The target is ribosome-binding factor A from Chloroflexota.

Target sequence: MSKRIERINFTIRKELGTLLSENINDPRFSMMTSITNVDTSPDLSNAKIYVSIFGDENERMSSMEALYSASNRLRILLSKKIKIRKIPKLNFFLDNDLNYSSEMNDLIDNVIYQDNNKSTFSD

Starting binder sequence: MLLLNVPGFARLLARMERVSRNHPRMMVVYRRIRRLVGEFDRQYTAARAAGDGKRANEIQQHYHELLHRSMREFRDLLKETLAAN

Modelled complex:
């Protein structure tokens, strides 16, 4: 990745993050949504915007729907803040981070079960 | 307040507290997570009330990283506990 694309990715991440923080009034949108990565194509036609969202699966998907619906408006707002040759189309993806809802809940259930069985046998 | 108003996240925190009652190392990490949530909610709310979107974004990015790290640490403690039998 060129130094120019790396700088563009950094600038998009910062400015788009600010735009999200300024414009989040959609009830579908989780307040803890963070842009974790930006991958802009070398010809500046497309940018992959990876987001991490705290919430259960329904809350995360609702936030992604809000981002999809806002993508063209966010692109227009971004064009007013960033001076580059071409403002890329914004494509939002959920970051493949920890699935806190599913994995964590399953692990918690298993530890609680193990704790209860140890108490039953010991005492 | 903002994260505690997300019902799925709030339910997860309650379950984390419950399992931590029998596991002191988990309780240490759980209490850190609760502190970080409170700090985020207070600072983010103040930045939004001031109309400072740049600062609100910086606060969000900072606490998102710390919370992810702590949530991963909690998950790892759960796995360690199950593996130890």
């Amino acid at each position: 990745m060129s130094k120019r694309i790396e700088r563009i990715n950094f600038t998009i991440r910062k400015e788009l993050g600010t735009l999200l923080s300024e414009n989040i009034n959609d009830p579908r949108f989780s307040m803890m949504t963070s842009i974790t990565n930006v991958d802009t194509s070398p010809d500046l036609s497309n940018a992959k915007i990876y987001v991490s969202i705290f919430g259960d699966e329904n809350e995360r998907m609702s936030s992604m729907e809000a981002l999809y619906s806002a993508s063209n408006r966010l692109r227009i707002l971004l064009s007013k803040k960033i001076k580059i040759r071409k403002i890329p189309k914004l494509n939002f993806f959920l970051d493949n981070d920890l699935n806190y809802s599913s994995e964590m809940n399953d692990l918690i259930d298993n530890v609680i079960y193990q704790d209860n069985n140890k108490s039953t046998f010991s005492d | 307040m903002l994260l505690l108003n997300v019902p799925g996240f709030a339910r997860l925190l309650a379950r984390m507290e419950r399992v931590s009652r029998n596991h002191p190392r988990m309780m240490v990490v759980y209490r850190r997570i609760r502190r970080l949530v409170g700090e985020f909610d207070r600072q983010y709310t103040a930045a939004r009330a001031a109309g400072d979107g740049k600062r609100a974004n910086e606060i969000q990015q900072h606490y998102h990283e710390l919370l992810h790290r702590s949530m991963r640490e909690f998950r790892d403690l759960l796995k360690e506990t199950l593996a130890a039998n």

All structures and binding changes here are computed predictions, and none has been confirmed by measurement.

## Mutant 1: L67I

L67, in the binder's third helix, rests against target F54. Suppose L67I is introduced: what happens to binding?

Prediction: It likely improves, and L67I enters the parent sequence. I67 still meets F54, and binder R48 gains contact with target S21. The branched side chain may fit the aromatic ring better, though the contacts say little about why.

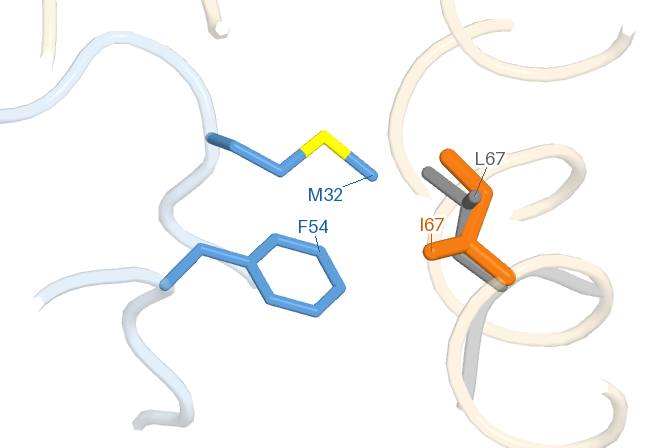
L67I beside target M32 and F54, with the old side chain gray, the new one orange and target residues blue. In every panel, a dashed line is a polar contact in that particular model; a bond that most other predictions lack is treated as absent in the text.

## Mutant 2: G8K/K54R

In the binder's first helix, G8 hydrogen-bonds through its backbone to target E59; in the third, K54 lies near the like-charged target K14. Is G8K/K54R expected to keep, gain or lose binding?

Prediction: It likely loses a great deal, so the parent sequence stands. R54 forms a salt bridge with target E15, but K8 trades the E59 bond for contact with target D56. Binder V6 loses E59, and binder R11 loses its salt bridge to D56. Crowding at position 8 is a plausible cause, although neither mutation is tested alone.

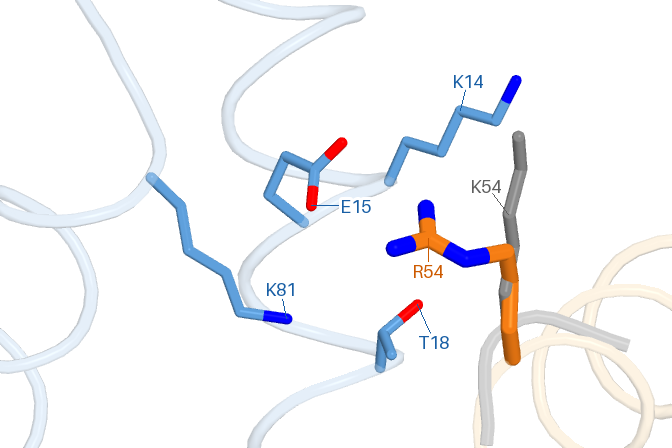
K54R with target K14, E15, T18 and K81.

## Mutant 3: R11P

R11, in the binder's first helix, forms a salt bridge with target D56. What verdict would you give R11P?

Prediction: Unfavorable; modelled binding goes down, and R11 stays. P11 makes no lasting contact with the target. Proline removes the charge pair and may also distort the helix, since it cannot donate a backbone hydrogen bond.

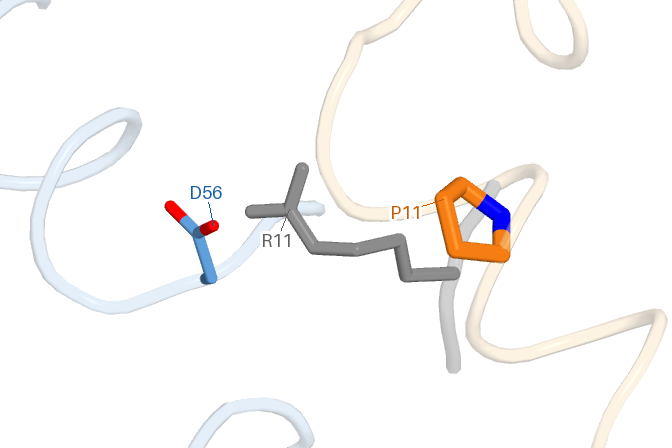
R11P with target D56.

## Mutant 4: N22R

N22, late in the binder's first helix, only grazes target D115. True or false: compared with the parent sequence, N22R changes predicted binding very little.

Prediction: True, and the mutation is not kept. R22 lies against D115 and hydrogen-bonds to its backbone. At this edge of the interface, the bond may barely repay the cost of restraining a flexible side chain.

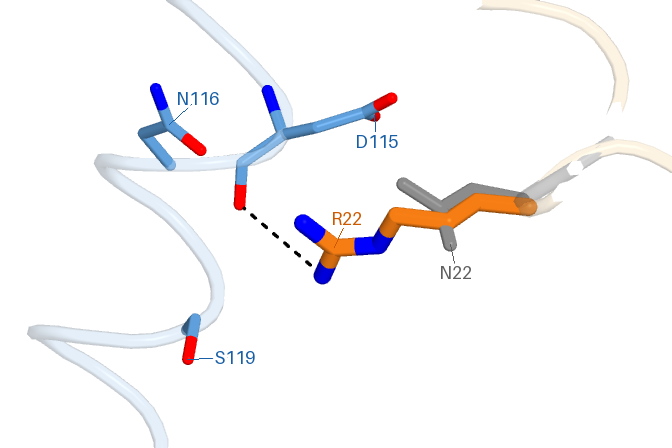
N22R with target D115, N116 and S119.

## Mutant 5: G8Y

Binder G8 has no side chain, and its backbone bonds to target E59. True or false: the G8Y mutant is expected to bind less tightly than the parent sequence.

Prediction: True, so G8 remains. Y8 reaches target G55, D56 and S101, but the E59 bond disappears. As in the mutant containing G8K, binder V6 loses E59 and binder R11 loses D56. Glycine probably permits a close approach that large side chains obstruct.

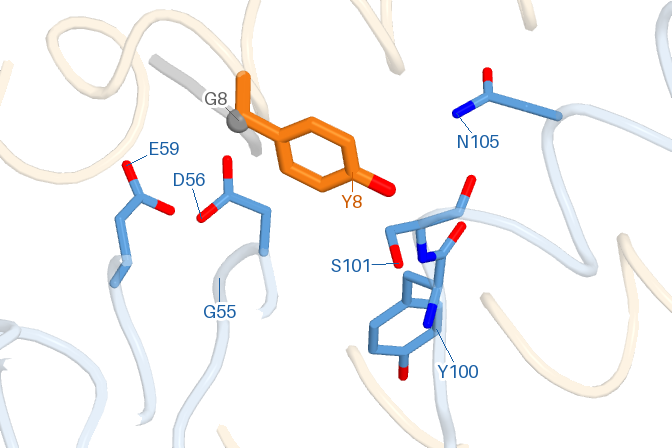
G8Y with target G55, D56, E59 and S101.

## Mutant 6: R15I/Q60Y

The binder's first-helix R15 hydrogen-bonds to target N105, touches I108 and forms a salt bridge with D109. Its third-helix Q60 bonds to the backbone of target M31 and T33. What would R15I/Q60Y do to binding?

Prediction: It would probably weaken sharply, and neither mutation is kept. Y60 preserves the backbone bonds, whereas I15 touches N105 and I108 with no hydrogen bonds or salt bridge. Losing arginine's polar network is the likelier cause, but the tyrosine's bulk may contribute.

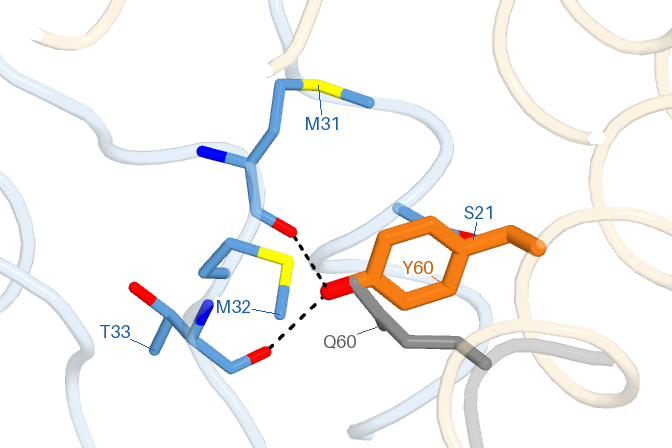
Q60Y with target S21, M31, M32 and T33.

## Mutant 7: G53K

G53, in the binder's third helix, skims target T18, S21 and E22. Would you expect G53K to keep, gain or lose binding?

Prediction: It likely loses binding, leaving the parent sequence unchanged. K53 meets E22 without forming a salt bridge, while binder R48 loses target S21 and binder N57 loses its bond to the target K14 backbone. A long side chain may push these surfaces apart.

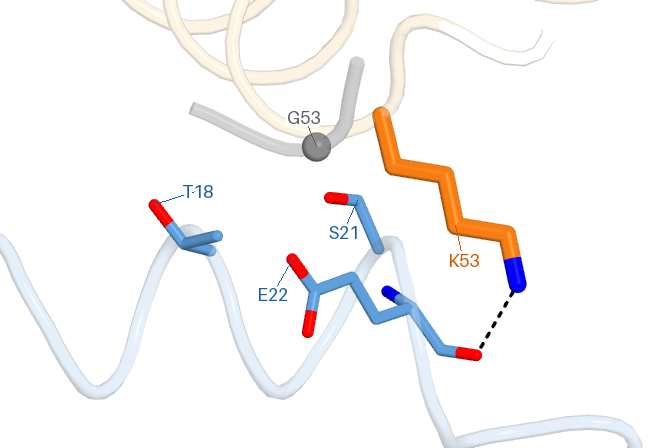
G53K with target T18, S21 and E22.

## Mutant 8: L82A

L82, near the end of the binder's third helix, leans on target N110 and V111. How would you judge L82A?

Prediction: Neutral; modelled binding is flat, and L82 stays. A82 gives up those contacts but bonds through its backbone to target Q114. Binder N85 also gains a bond to Q114, while binder T81 loses one. This end of the helix seems able to rearrange at little cost.

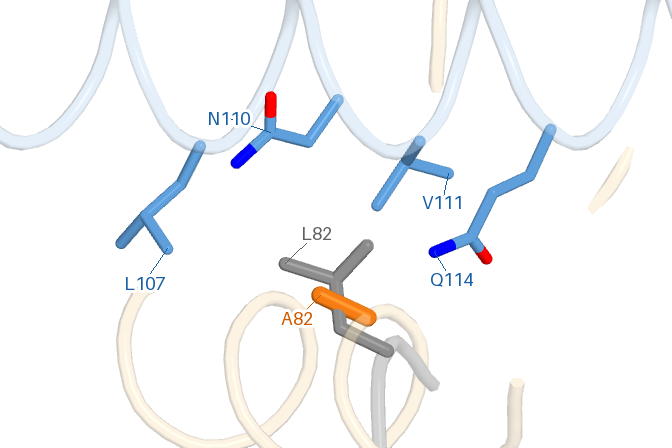
L82A with target L107, N110, V111 and Q114.

## Mutant 9: L3M/V6S

In the binder's opening loop, L3 touches target M32 and V6 touches target E59. True or false: L3M/V6S makes little difference to predicted binding.

Prediction: True, so the pair is set aside. M3 contacts target M32 and F54, and S6 hydrogen-bonds to E59, but binder Q60 loses its bond to the target M31 backbone. The loop may be tolerant, or the changes may cancel.

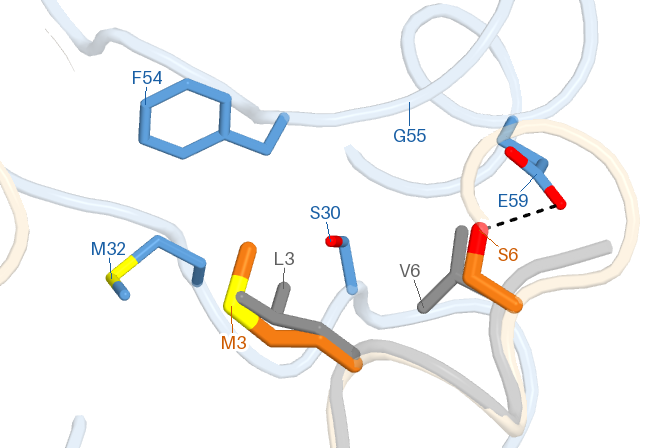
L3M/V6S with target S30, M32, F54, G55 and E59.

## Mutant 10: V19F/L82H

V19, in the binder's first helix, nestles against target I108, V111 and I112; binder L82 meets target N110 and V111. True or false: V19F/L82H is expected to bind less tightly than the parent sequence.

Prediction: True, and both mutations are dropped. H82 keeps leucine's partners and adds target L107, but F19 retains only V111. Binder H23 also loses target V111 and D115. The phenyl ring may be too large for valine's place, though the pair does not isolate its effect.

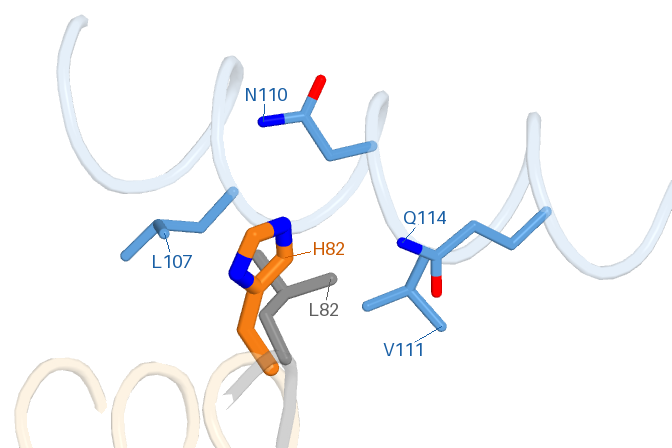
L82H with target L107, N110, V111 and Q114.

## Mutant 11: F9V/Y63D

The binder's first-helix F9 rests on target F54, and its third-helix Y63 just brushes target M32. Suppose F9V/Y63D is introduced: how does binding respond?

Prediction: It probably weakens, so the parent sequence holds. Both new residues keep the same partners, which leaves the result largely unexplained. Elsewhere, binder Y44, H64 and M71 lose target M31, F54 and M104, respectively. Removing two aromatic rings may loosen the binder's own core.

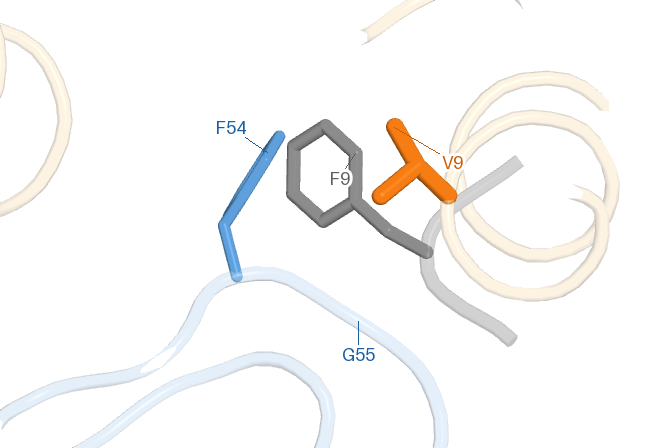
F9V with target F54 and G55.

## Mutant 12: L78F

L78, in the binder's third helix, sits among target M104, L107, I108 and V111. Is L78F expected to keep, gain or lose binding?

Prediction: It likely loses binding, and L78 is retained. F78 no longer reaches M104, binder V19 and H23 both lose V111, and binder R15 loses its bond to the target N105 backbone. The rigid ring seems to fit this hydrophobic patch poorly and displace its neighbors.

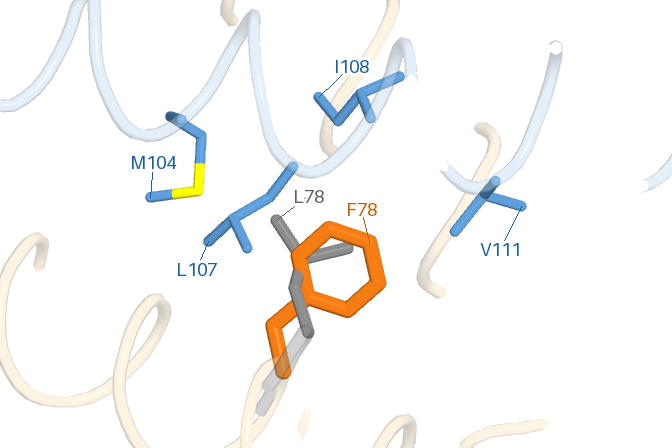
L78F with target M104, L107, I108 and V111.

## Mutant 13: L82V

Binder L82 lies against target N110 and V111. What is your verdict on L82V?

Prediction: Neutral; computed binding holds level, and the mutation is not adopted. V82 has only glancing contact with target L107, N110, V111 and Q114. Together with L82A, this suggests that leucine's bulk adds little here.

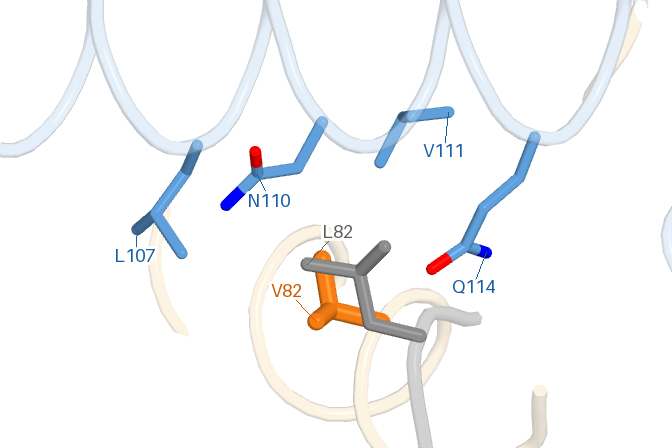
L82V with target L107, N110, V111 and Q114.

## Mutant 14: K79R

K79, in the binder's third helix, forms a salt bridge with target E103 and touches L107. True or false: K79R leaves predicted binding nearly unchanged.

Prediction: True, and K79 stays. R79 reproduces both interactions, so either long, positive side chain appears to serve.

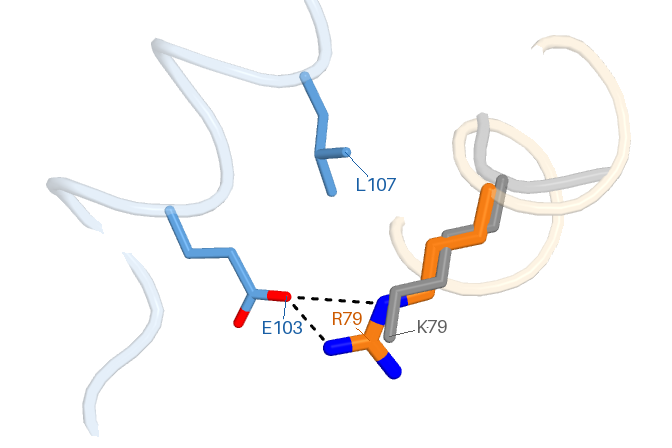
K79R with target E103 and L107.

## Mutant 15: N57E/H68Y

In the binder's third helix, N57 bonds to the target K14 backbone and touches G17 and T18, while H68 meets target L98 and Y100. True or false: N57E/H68Y is expected to bind less tightly than the parent sequence.

Prediction: True, by a wide margin, and neither mutation carries forward. E57 keeps G17 and T18 but loses the hydrogen bond, and Y68 exchanges L98 for target F54. Glutamate lacks asparagine's side-chain hydrogen-bond donor, and tyrosine may crowd histidine's site; either could be responsible.

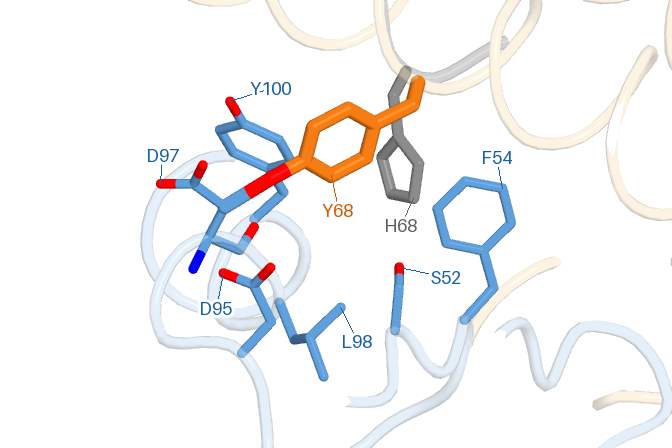
H68Y with target S52, F54, L98 and Y100.

## Mutant 16: R75K

R75, in the binder's third helix, contacts target E103 and M104, forming a salt bridge with the former. What would happen to binding with R75K?

Prediction: Probably little change at all, so R75 remains. K75 preserves these interactions and also touches target L107. As at binder position 79, lysine and arginine seem interchangeable.

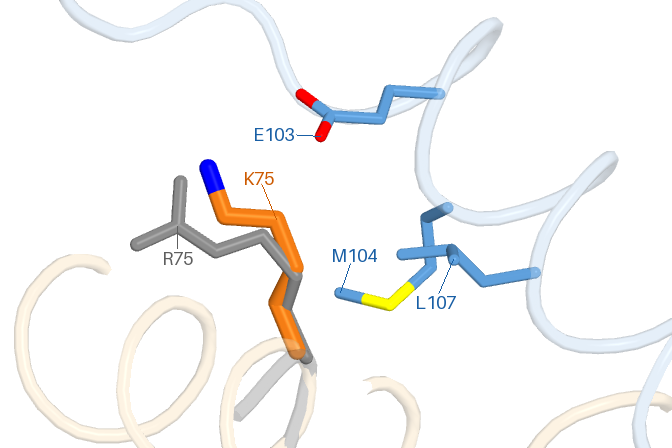
R75K with target E103, M104 and L107.

## Mutant 17: K54E

Binder K54 sits close to target K14, another positive charge. Do you expect K54E to keep, gain or lose binding?

Prediction: It likely gains binding, and K54E joins L67I in the parent sequence. E54 forms a salt bridge with K14. Replacing repulsion with attraction probably explains the gain, even though binder Q61 loses its bond to target R13.

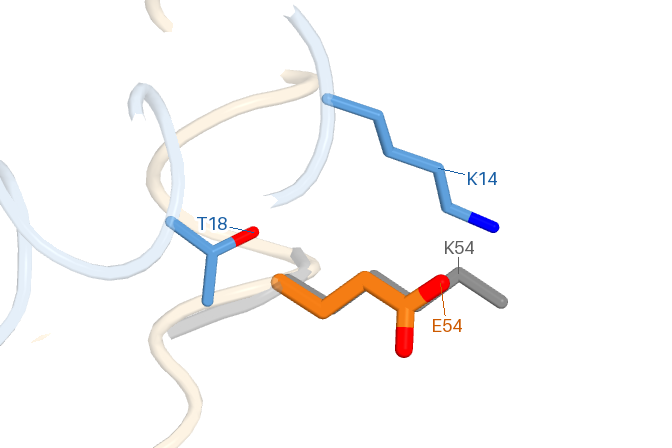
K54E with target K14 and T18.

## Mutant 18: G53A/Q60N

Binder G53 lightly touches target T18, S21 and E22. Binder Q60 rests on target T33 and bonds to the backbone of M31 and T33. What verdict would you give G53A/Q60N?

Prediction: Favorable; modelled binding goes up, and both mutations enter the parent sequence. A53 settles against E22. N60 keeps the backbone bonds and adds bonds to target S34 and the S30 backbone. Alanine may fill a space too tight for lysine and steady the helix, while the shorter amide may align better with the target backbone. Neither can be credited separately.

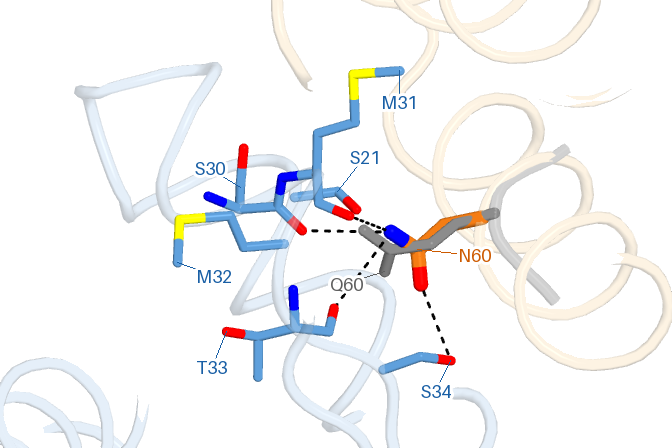
Q60N with target S30, M31, T33 and S34.

## Mutant 19: F74I

F74, in the binder's third helix, lies against target M104. True or false: F74I changes predicted binding very little.

Prediction: True, and F74 is kept. I74 scarcely reaches M104, and binder L78 loses it too. The contacts do not explain why this costs so little.

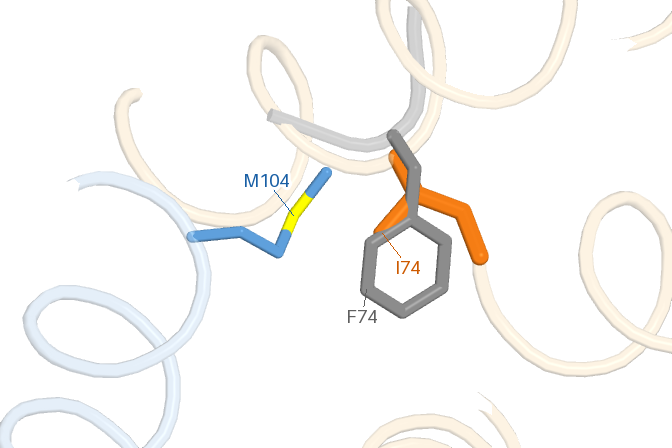
F74I with target M104.

## What the predictions favor

The best design carries G53A/K54E/Q60N/L67I and is predicted to bind far better than the starting binder, with a confidently modelled interface.

Final binder sequence: MLLLNVPGFARLLARMERVSRNHPRMMVVYRRIRRLVGEFDRQYTAARAAGDAERANEINQHYHELIHRSMREFRDLLKETLAAN

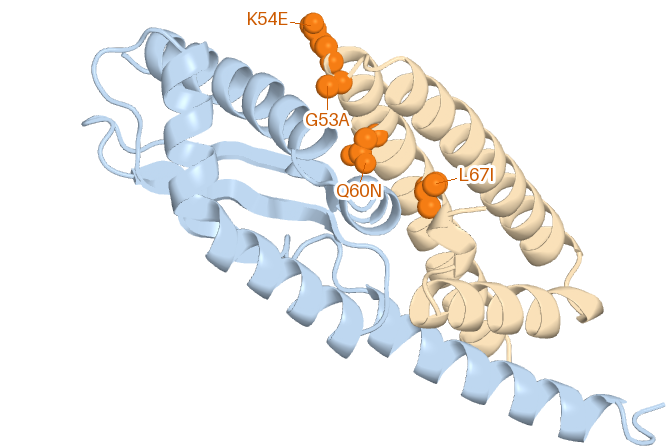
The final complex, with the target pale blue, the binder pale orange and side chains that differ from the start as orange spheres.

The predictions favor moderately sized hydrophobic side chains on the target's nonpolar patches: binder I67 against target F54, and binder V19 and L78 against the helix running from target M104 to I112. Mutants with phenylalanine at 19 or 78 fare worse.

Around these patches, the models favor complementary charges: binder E54 for target K14, R11 for D56, R15 for D109, and lysine or arginine at 75 and 79 near E103. Short amides suit binder positions 57 and 60, where they bond to the target backbone at K14 and around M31. Binder H64 and H68 add hydrogen bonds near target S52 and Y100. Support for R15, V19, N57, N60 and H68 comes from paired mutations, and H64 is untested.

Close approaches appear to need small residues, with glycine at binder position 8 and alanine or glycine at 53, while positions 22, 74 and 82 tolerate some change. The predictions argue against bulk at 8 and 53, proline at 11, and a positive charge facing target K14.